Designing a minibinder against a streptococcal GTP cyclohydrolase

The binder covers a surface of GTP cyclohydrolase, from Streptococcaceae, made of an exposed strand edge, a helix rich in aromatic residues, and a neighboring charged patch. An 87-residue minibinder pairs its own strand with that edge and lays a helix on either side.

Target sequence: MAFEQTNGRYASFGVVTSLPGEVIDSFWYVIDHYLKGVIPLKSVIRFSIKNRRGKITLVFSQEGYKNVLAVDLSSRFDPFYPSTILVMDKQGKETITLPDEVTLL

Starting binder: QKEYEKILEKLAERLLKPIGKLVDLIFVEFFGSEKQFEKAADELEDTKEEVKRAVKKNRGKGKVSKSIRKAVKKFFSKNLEIAEKYQ

Predicted starting complex, target first:
């Protein structure tokens, strides 16, 4: 299972320039407190950034897993935020990135 | 079906933990598919509001009251009902 042994956390250029730091921090918080130990995580996981009543809802998914988790955040939604975020674990190097920054996926 | 119950029980524990420590409340909802989320997520809003009200009324007590546990159980029972209904 991925995300079991974290050796470093990074955000891509596209992420740091398109999301506030508080929103970036929320992805790591959600992974640590609501995903790890709840469902088996694969090495690439996906979040959709959705607008629910003016606030961000993160919708977690991963390939080969039918179910999704929706997590309500207190941060305000902004239509200029990316709609999809990928988080990848490569041997403990965990990176939050945009889909168009990942050519191998 | 028992897999869904196990996941939702873990999520309920993860919701109750911050309430007992007076930290920010984060709701996590579980769905059988993204399509189910889009169709049915709003059905949970009333029970979420019940949890928020129960937490607000018991603020500052430093523990999870019976009324908070009841509201959280209702929220996750409704979530289980939705997840099982539309799979």
């Amino acid at each position: 299972m991925a995300f079991e042994q974290t050796n470093g956390r990074y955000a891509s250029f596209g992420v740091v320039t398109s999301l506030p730091g508080e929103v970036i921090d929320s992805f790591w918080y959600v992974i640590d407190h609501y995903l790890k130990g709840v469902i088996p995580l694969k090495s690439v996981i996906r979040f959709s950034i959705k607008n629910r009543r003016g606030k961000i809802t993160l919708v977690f998914s991963q390939e080969g897993y039918k179910n999704v988790l929706a997590v309500d955040l207190s941060s305000r939604f902004d239509p200029f935020y990316p709609s999809t975020i990928l988080v990848m674990d490569k041997q403990g190097k965990e990176t939050i990135t945009l889909p168009d920054e990942v050519t191998l996926l | 079906q028992k897999e869904y119950e196990k996941i939702l029980e873990k999520l309920a524990e993860r919701l109750l933990k911050p309430i007992g420590k007076l930290v920010d409340l984060i709701f996590v909802e579980f769905f059988g598919s993204e399509k189910q989320f889009e169709k049915a997520a709003d059905e949970l809003e009333d029970t979420k509001e019940e949890v928020k009200r129960a937490v607000k009324k018991n603020r500052g007590k430093g523990k999870v009251s019976k009324s908070i546990r009841k509201a959280v159980k209702k929220f996750f029972s409704k979530n289980l009902e939705i997840a099982e209904k539309y799979q």

All structures and binding changes here come from a prediction model's assessment of each interface, not from measurement. Each variant is built on and compared with the incumbent, the best design so far. Edits are always in the binder, and target residues are identified as such.

1. Phe27 to Leu with Asp42 to His lowers predicted affinity. Position 27, in the binder's strand, loses its backbone hydrogen bond with target Asp72, and position 42, in the second helix, loses its salt bridge to target Arg52. Either loss could be responsible.

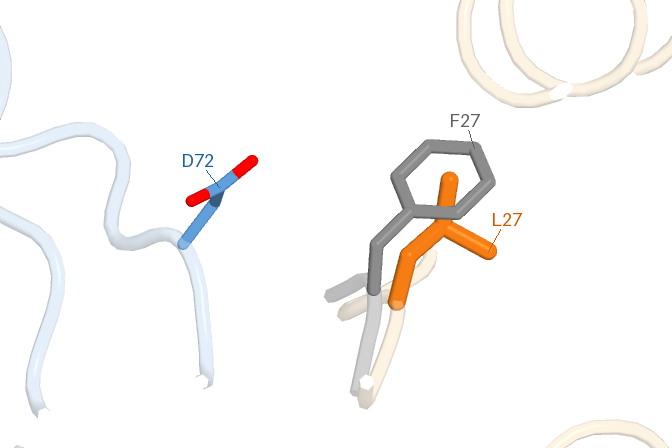
Phe27 to Leu near target Asp72, with the old side chain gray, the new one orange and target residues blue. Here and below, any dashes link polar atoms that lie close in one sampled model; the text follows the consensus of the predictions, so the two can differ.

2. Val28 to Ile gives a predicted loss. Both side chains reach from the strand to target Tyr34, Leu69 and Val71, so the contacts do not explain the result. Perhaps this hydrophobic site has little room for another carbon.

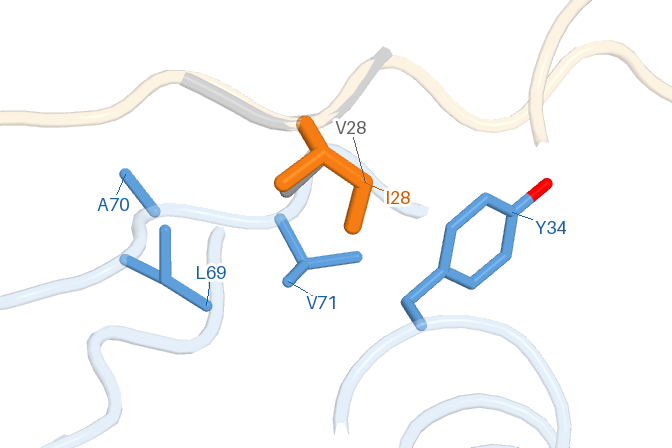
Val28 to Ile among target Tyr34, Leu69, Ala70 and Val71.

3. With Glu29 to Leu and Phe30 to Val, the binder is less likely to bind, by the model. Leu29 keeps the backbone bond to target Ala70 but gives up a salt bridge to target Arg52. Val30 still touches target Asn67 and Leu69, though with a smaller side chain. The two strand edits cannot be judged separately.

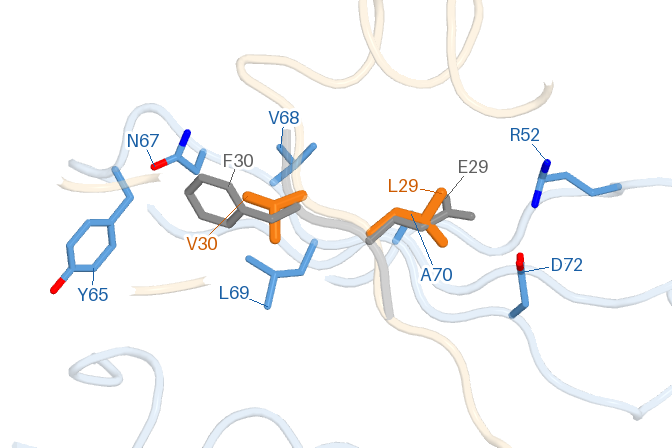
Glu29 to Leu and Phe30 to Val beside target Arg52, Asn67, Leu69 and Ala70.

4. Phe30 to Lys with Lys48 to His makes predicted affinity fall sharply. The model can no longer place the binder reliably, so the new contacts are unknown. The edits remove a ring lying against target Leu69 and a second-helix salt bridge to target Asp72, and either may matter.

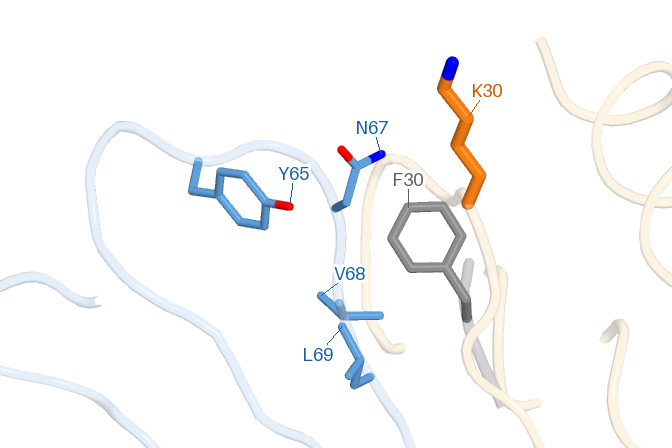
Phe30 to Lys near target Asn67 and Leu69, with the variant laid onto the earlier design's pose.

5. Ile26 to Val has a positive predicted effect and becomes the incumbent. The shorter strand residue still meets target Tyr29 and Tyr34, and adds a backbone hydrogen bond to the latter. Binder Arg14 also makes more contact with target His33. Less bulk may let the binder settle closer to the target's helix.

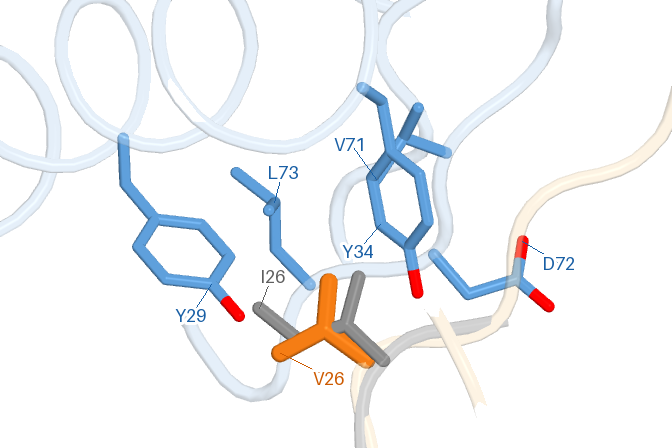
Ile26 to Val beside target Tyr29, Tyr34 and Val71.

6. Predicted affinity rises with Glu29 to Ser and Lys66 to Glu, and both are carried forward. Ser29 preserves the backbone bond to target Ala70, dropping both the salt bridge to target Arg52 and a like-charge approach to target Asp72. That bridge therefore seems dispensable. Relief of repulsion cannot be assumed to explain the gain, since Leu29 removed the same charge in a losing pair. Position 66, in the third helix, has no lasting target contact either way but may contribute indirectly.

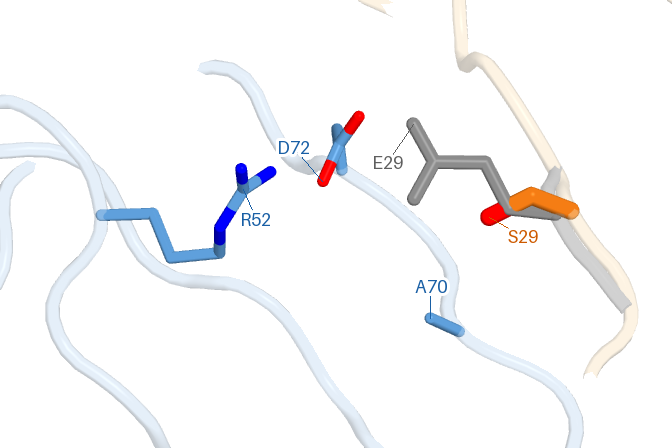
Glu29 to Ser near target Arg52, Ala70 and Asp72.

7. Phe27 to Asn produces a large predicted loss. Its backbone bond with target Asp72 survives, while binder Lys10 and Arg14 lose contacts with target Gly37, His33 and Tyr34. The ring may support the binder's own fold and so position the first helix, which would also fit the loss in the Leu27 variant.

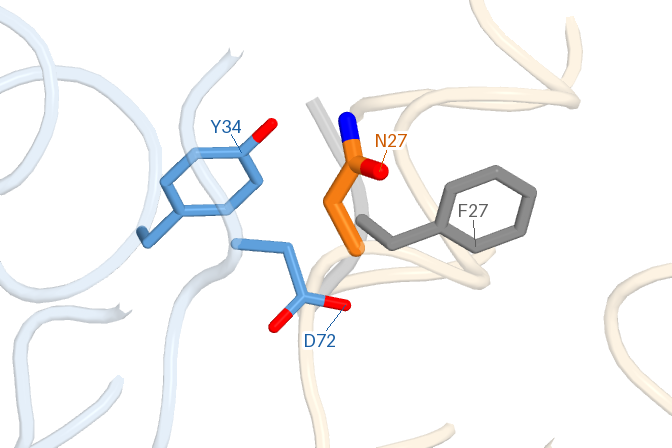
Phe27 to Asn with target Tyr34 and Asp72.

8. For Glu49 to Arg, the predicted effect is negative. Neither residue at this second-helix position keeps contact with the target. Binder Phe31 loses a backbone hydrogen bond to target Asn67, but the contacts offer no direct link to the charge reversal.

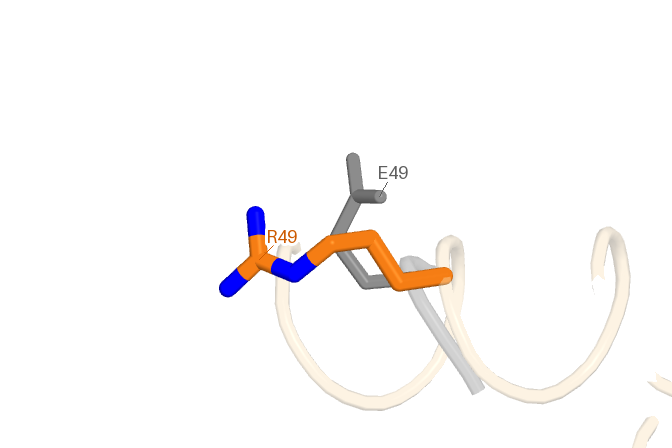
Glu49 to Arg, with no target residue close enough to draw.

9. Tyr4 to Asn with Lys48 to Asp leaves the design far less likely to bind, by the model. No dependable binding position emerges. Tyr4, in the first helix, had rested against target Asn67 and hydrogen bonded to it. Asp48 puts a negative charge where lysine had paired with target Asp72, so repulsion is plausible, though this pair cannot establish it.

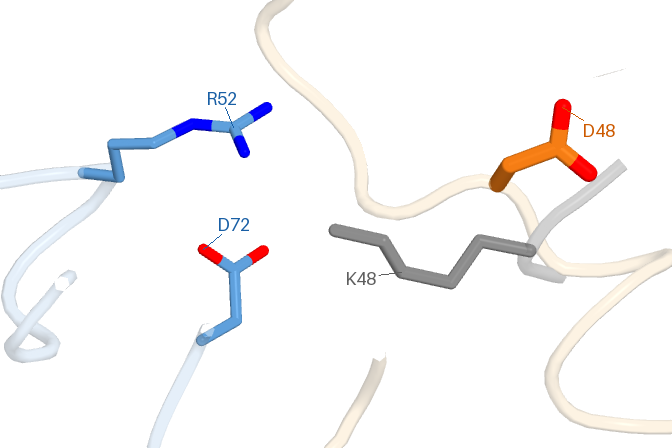
Lys48 to Asp near target Arg52 and Asp72.

10. Phe37 to Ala causes a steep fall in predicted affinity. The ring had extended from the second helix across target Arg52, Thr57, Val59 and Ala70, whereas alanine only grazes target Val68. A methyl group is probably too little to fill the space between helix and sheet.

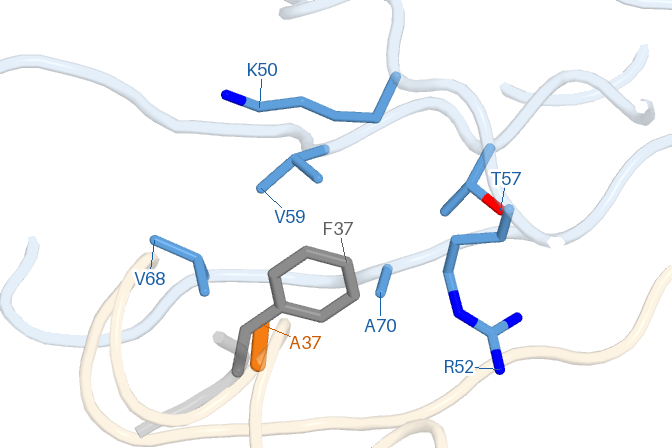
Phe37 to Ala facing target Arg52, Thr57, Val59, Val68 and Ala70.

11. Tyr4 to Glu brings a large predicted loss. Glutamate scarcely reaches target Asn67, losing the tyrosine's hydrogen bond and packing, and binder Val26 loses contacts with the target's helix. The ring may anchor this end of the binder, consistent with the Asn4 variant.

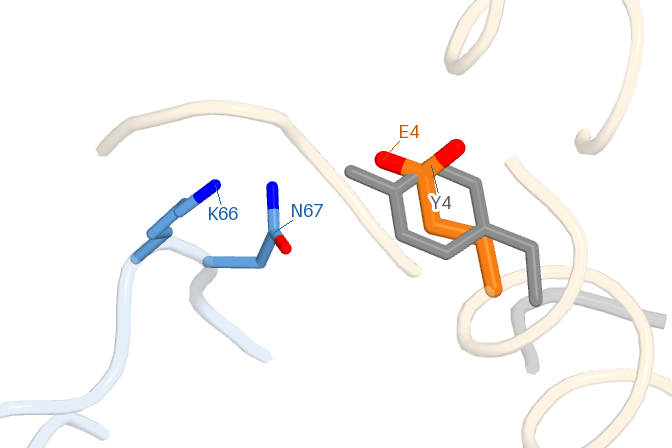
Tyr4 to Glu beside target Lys66 and Asn67.

12. Pro18 to Asp yields a predicted gain and joins the incumbent. Proline, in the first helix, only brushed target Tyr29 and His33. Aspartate lies against target Tyr29 and Tyr34 and hydrogen bonds to both. Tyrosine hydroxyls are good donors to a carboxylate, which probably outweighs the contacts binder Val26 gives up with the same two residues.

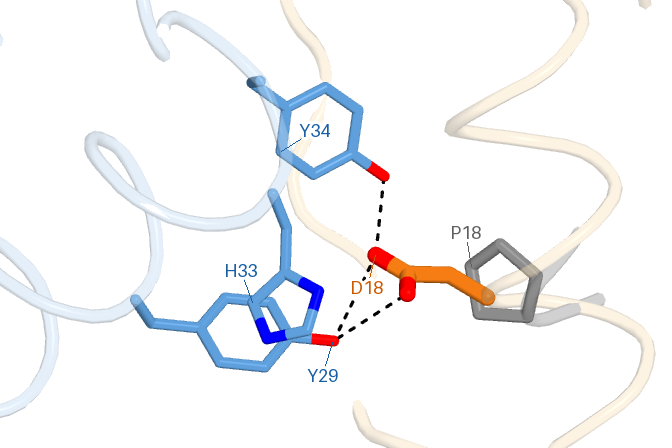
Pro18 to Asp with target Tyr29, His33 and Tyr34.

13. Val28 to Tyr with Lys48 to Tyr has a strongly negative predicted effect. Tyr28 loses the valine's close fit among target Tyr34, Leu69 and Val71, and the backbone bonds from binder positions 27 and 29 disappear. Tyr48 trades the salt bridge with target Asp72 for a hydrogen bond. Crowding at 28 would agree with the Ile28 result, but both edits may contribute.

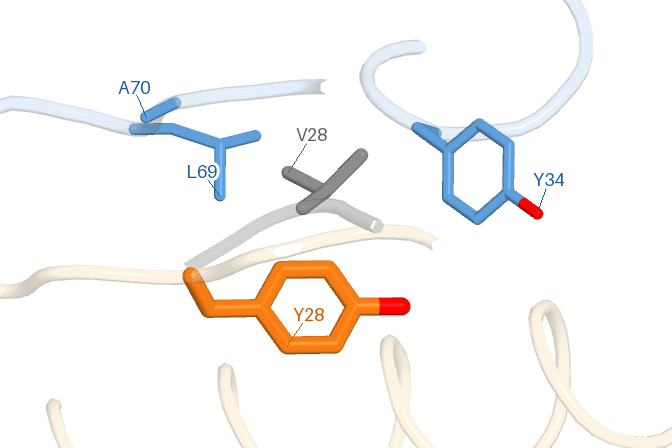
Val28 to Tyr near target Tyr34, Leu69 and Ala70, with the old binder laid onto the new pose.

14. Val26 to Asn leaves predicted affinity about unchanged, and valine stays. Asparagine keeps contact with target Leu73 but not target Tyr34, while binder Arg14 and Asp18 gain hydrogen bonds to target His33. These changes may offset each other. With Asp18 present, position 26 apparently tolerates a small polar residue.

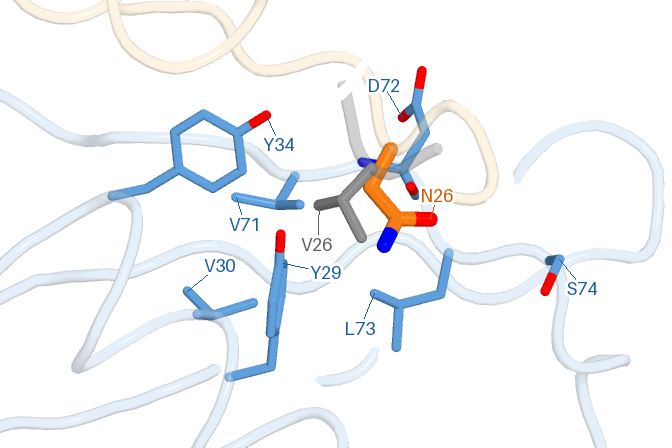
Val26 to Asn among target Tyr29, Tyr34 and Leu73.

15. Leu22 to Thr makes binding less likely, by the model. Neither residue engages the target from this loop. Binder Val26 loses its contact with target Leu73, so a shift in the loop leading into the strand is possible, but the cause is unclear.

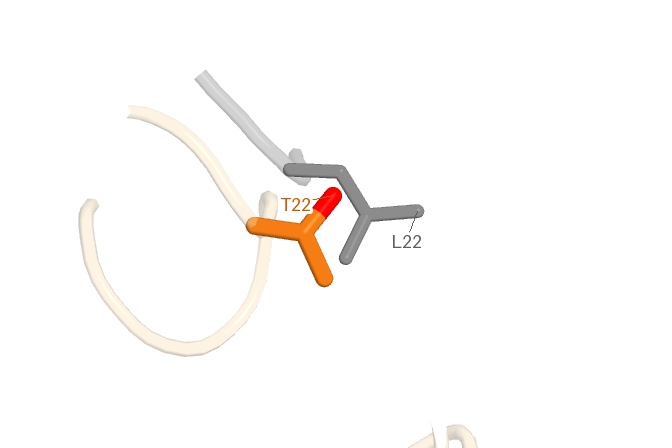
Leu22 to Thr, with no target residue near enough to show.

16. Phe37 to Val with Glu45 to Asp raises predicted affinity, and the incumbent takes both. Val37 gives up the ring's broad contacts and rests against target Val68, which alanine hardly reached. Asp45 forms salt bridges to target Arg52 and Arg53, where the incumbent's glutamate bridged only the first. The shorter side chains may seat the second helix differently, though neither edit can be credited alone.

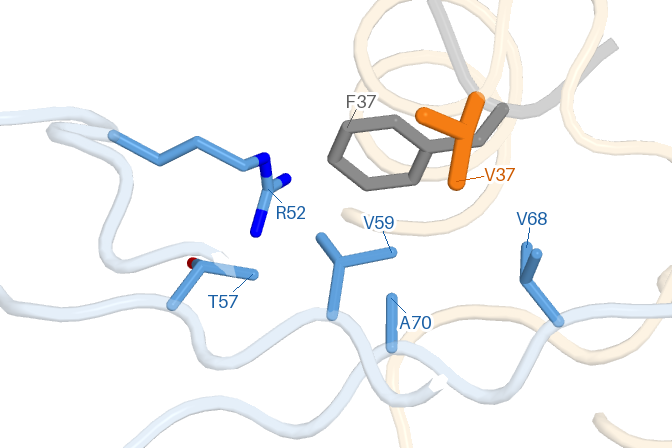
Phe37 to Val facing target Arg52, Thr57, Val59, Val68 and Ala70.

17. Predicted affinity falls with Leu25 to Val and Gly32 to Pro. Loop position 25 loses its contact with target Tyr29 and its backbone bond with target Ser74. At the strand's other end, Pro32 loses the backbone bond with target Val68, perhaps because proline has no amide hydrogen to donate. The pairing thus frays at both ends.

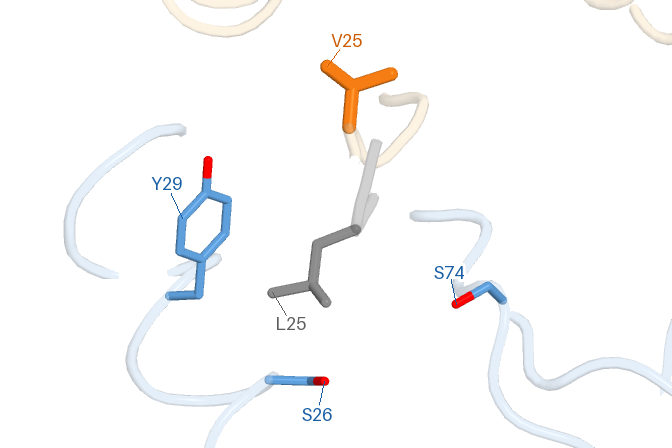
Leu25 to Val near target Ser26, Tyr29 and Ser74.

18. Phe31 to Trp with Asp42 to Tyr results in a large predicted loss. Trp31 makes a backbone bond with target Val68 but lacks the phenylalanine's packing against target Asn67, Val68 and Leu69. Tyr42 touches target Arg52 and Arg53 but cannot form the aspartate's salt bridge. Added bulk, lost charge or both could be at fault.

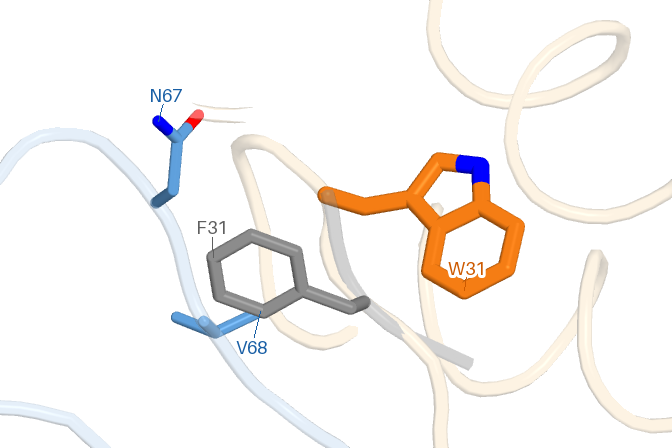
Phe31 to Trp beside target Asn67 and Val68, with the old binder laid onto the new pose.

The best design overall is variant 16, carrying Pro18 to Asp, Ile26 to Val, Glu29 to Ser, Phe37 to Val, Glu45 to Asp and Lys66 to Glu. Its interface is modelled with confidence, and it is predicted to bind far better than the start.

Final binder: QKEYEKILEKLAERLLKDIGKLVDLVFVSFFGSEKQVEKAADELDDTKEEVKRAVKKNRGKGKVSESIRKAVKKFFSKNLEIAEKYQ

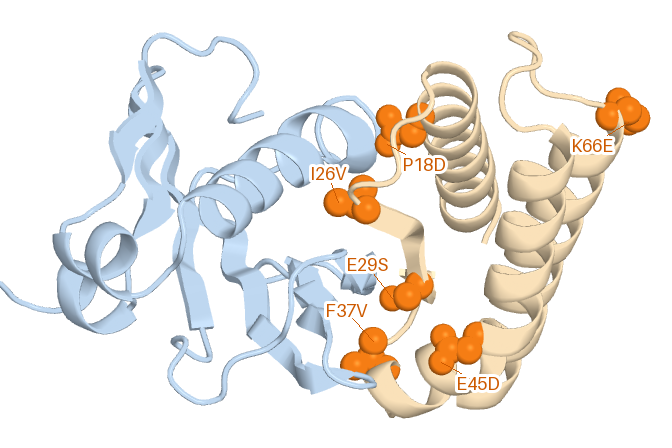
The final complex, with the target pale blue, the binder pale orange and side chains that differ from the start as orange spheres.

What does this target want? The predictions favor unbroken backbone pairing between binder positions 25 to 32 and the target's edge from Val68 to Ser74. Along the binder's strand they favor a small residue at 26, phenylalanine at 27 and nothing larger than valine at 28. In the first helix they favor Tyr4 against target Asn67, Arg14 against the end of the target's helix, and Asp18 bonded to target Tyr29 and Tyr34. In the second helix they favor a hydrophobic residue larger than alanine at 37.

Evidence from paired edits is less certain, but supports binder Ser29, Phe30 and Phe31, acidic residues at 42 and 45 facing the target's Arg52 and Arg53 patch, and Lys48 opposite target Asp72. The predictions argue against crowding the strand, putting proline in it, or stripping the rings from positions 4 and 27. They also favor keeping binder Leu22 and Glu49, although neither holds a lasting contact with the target.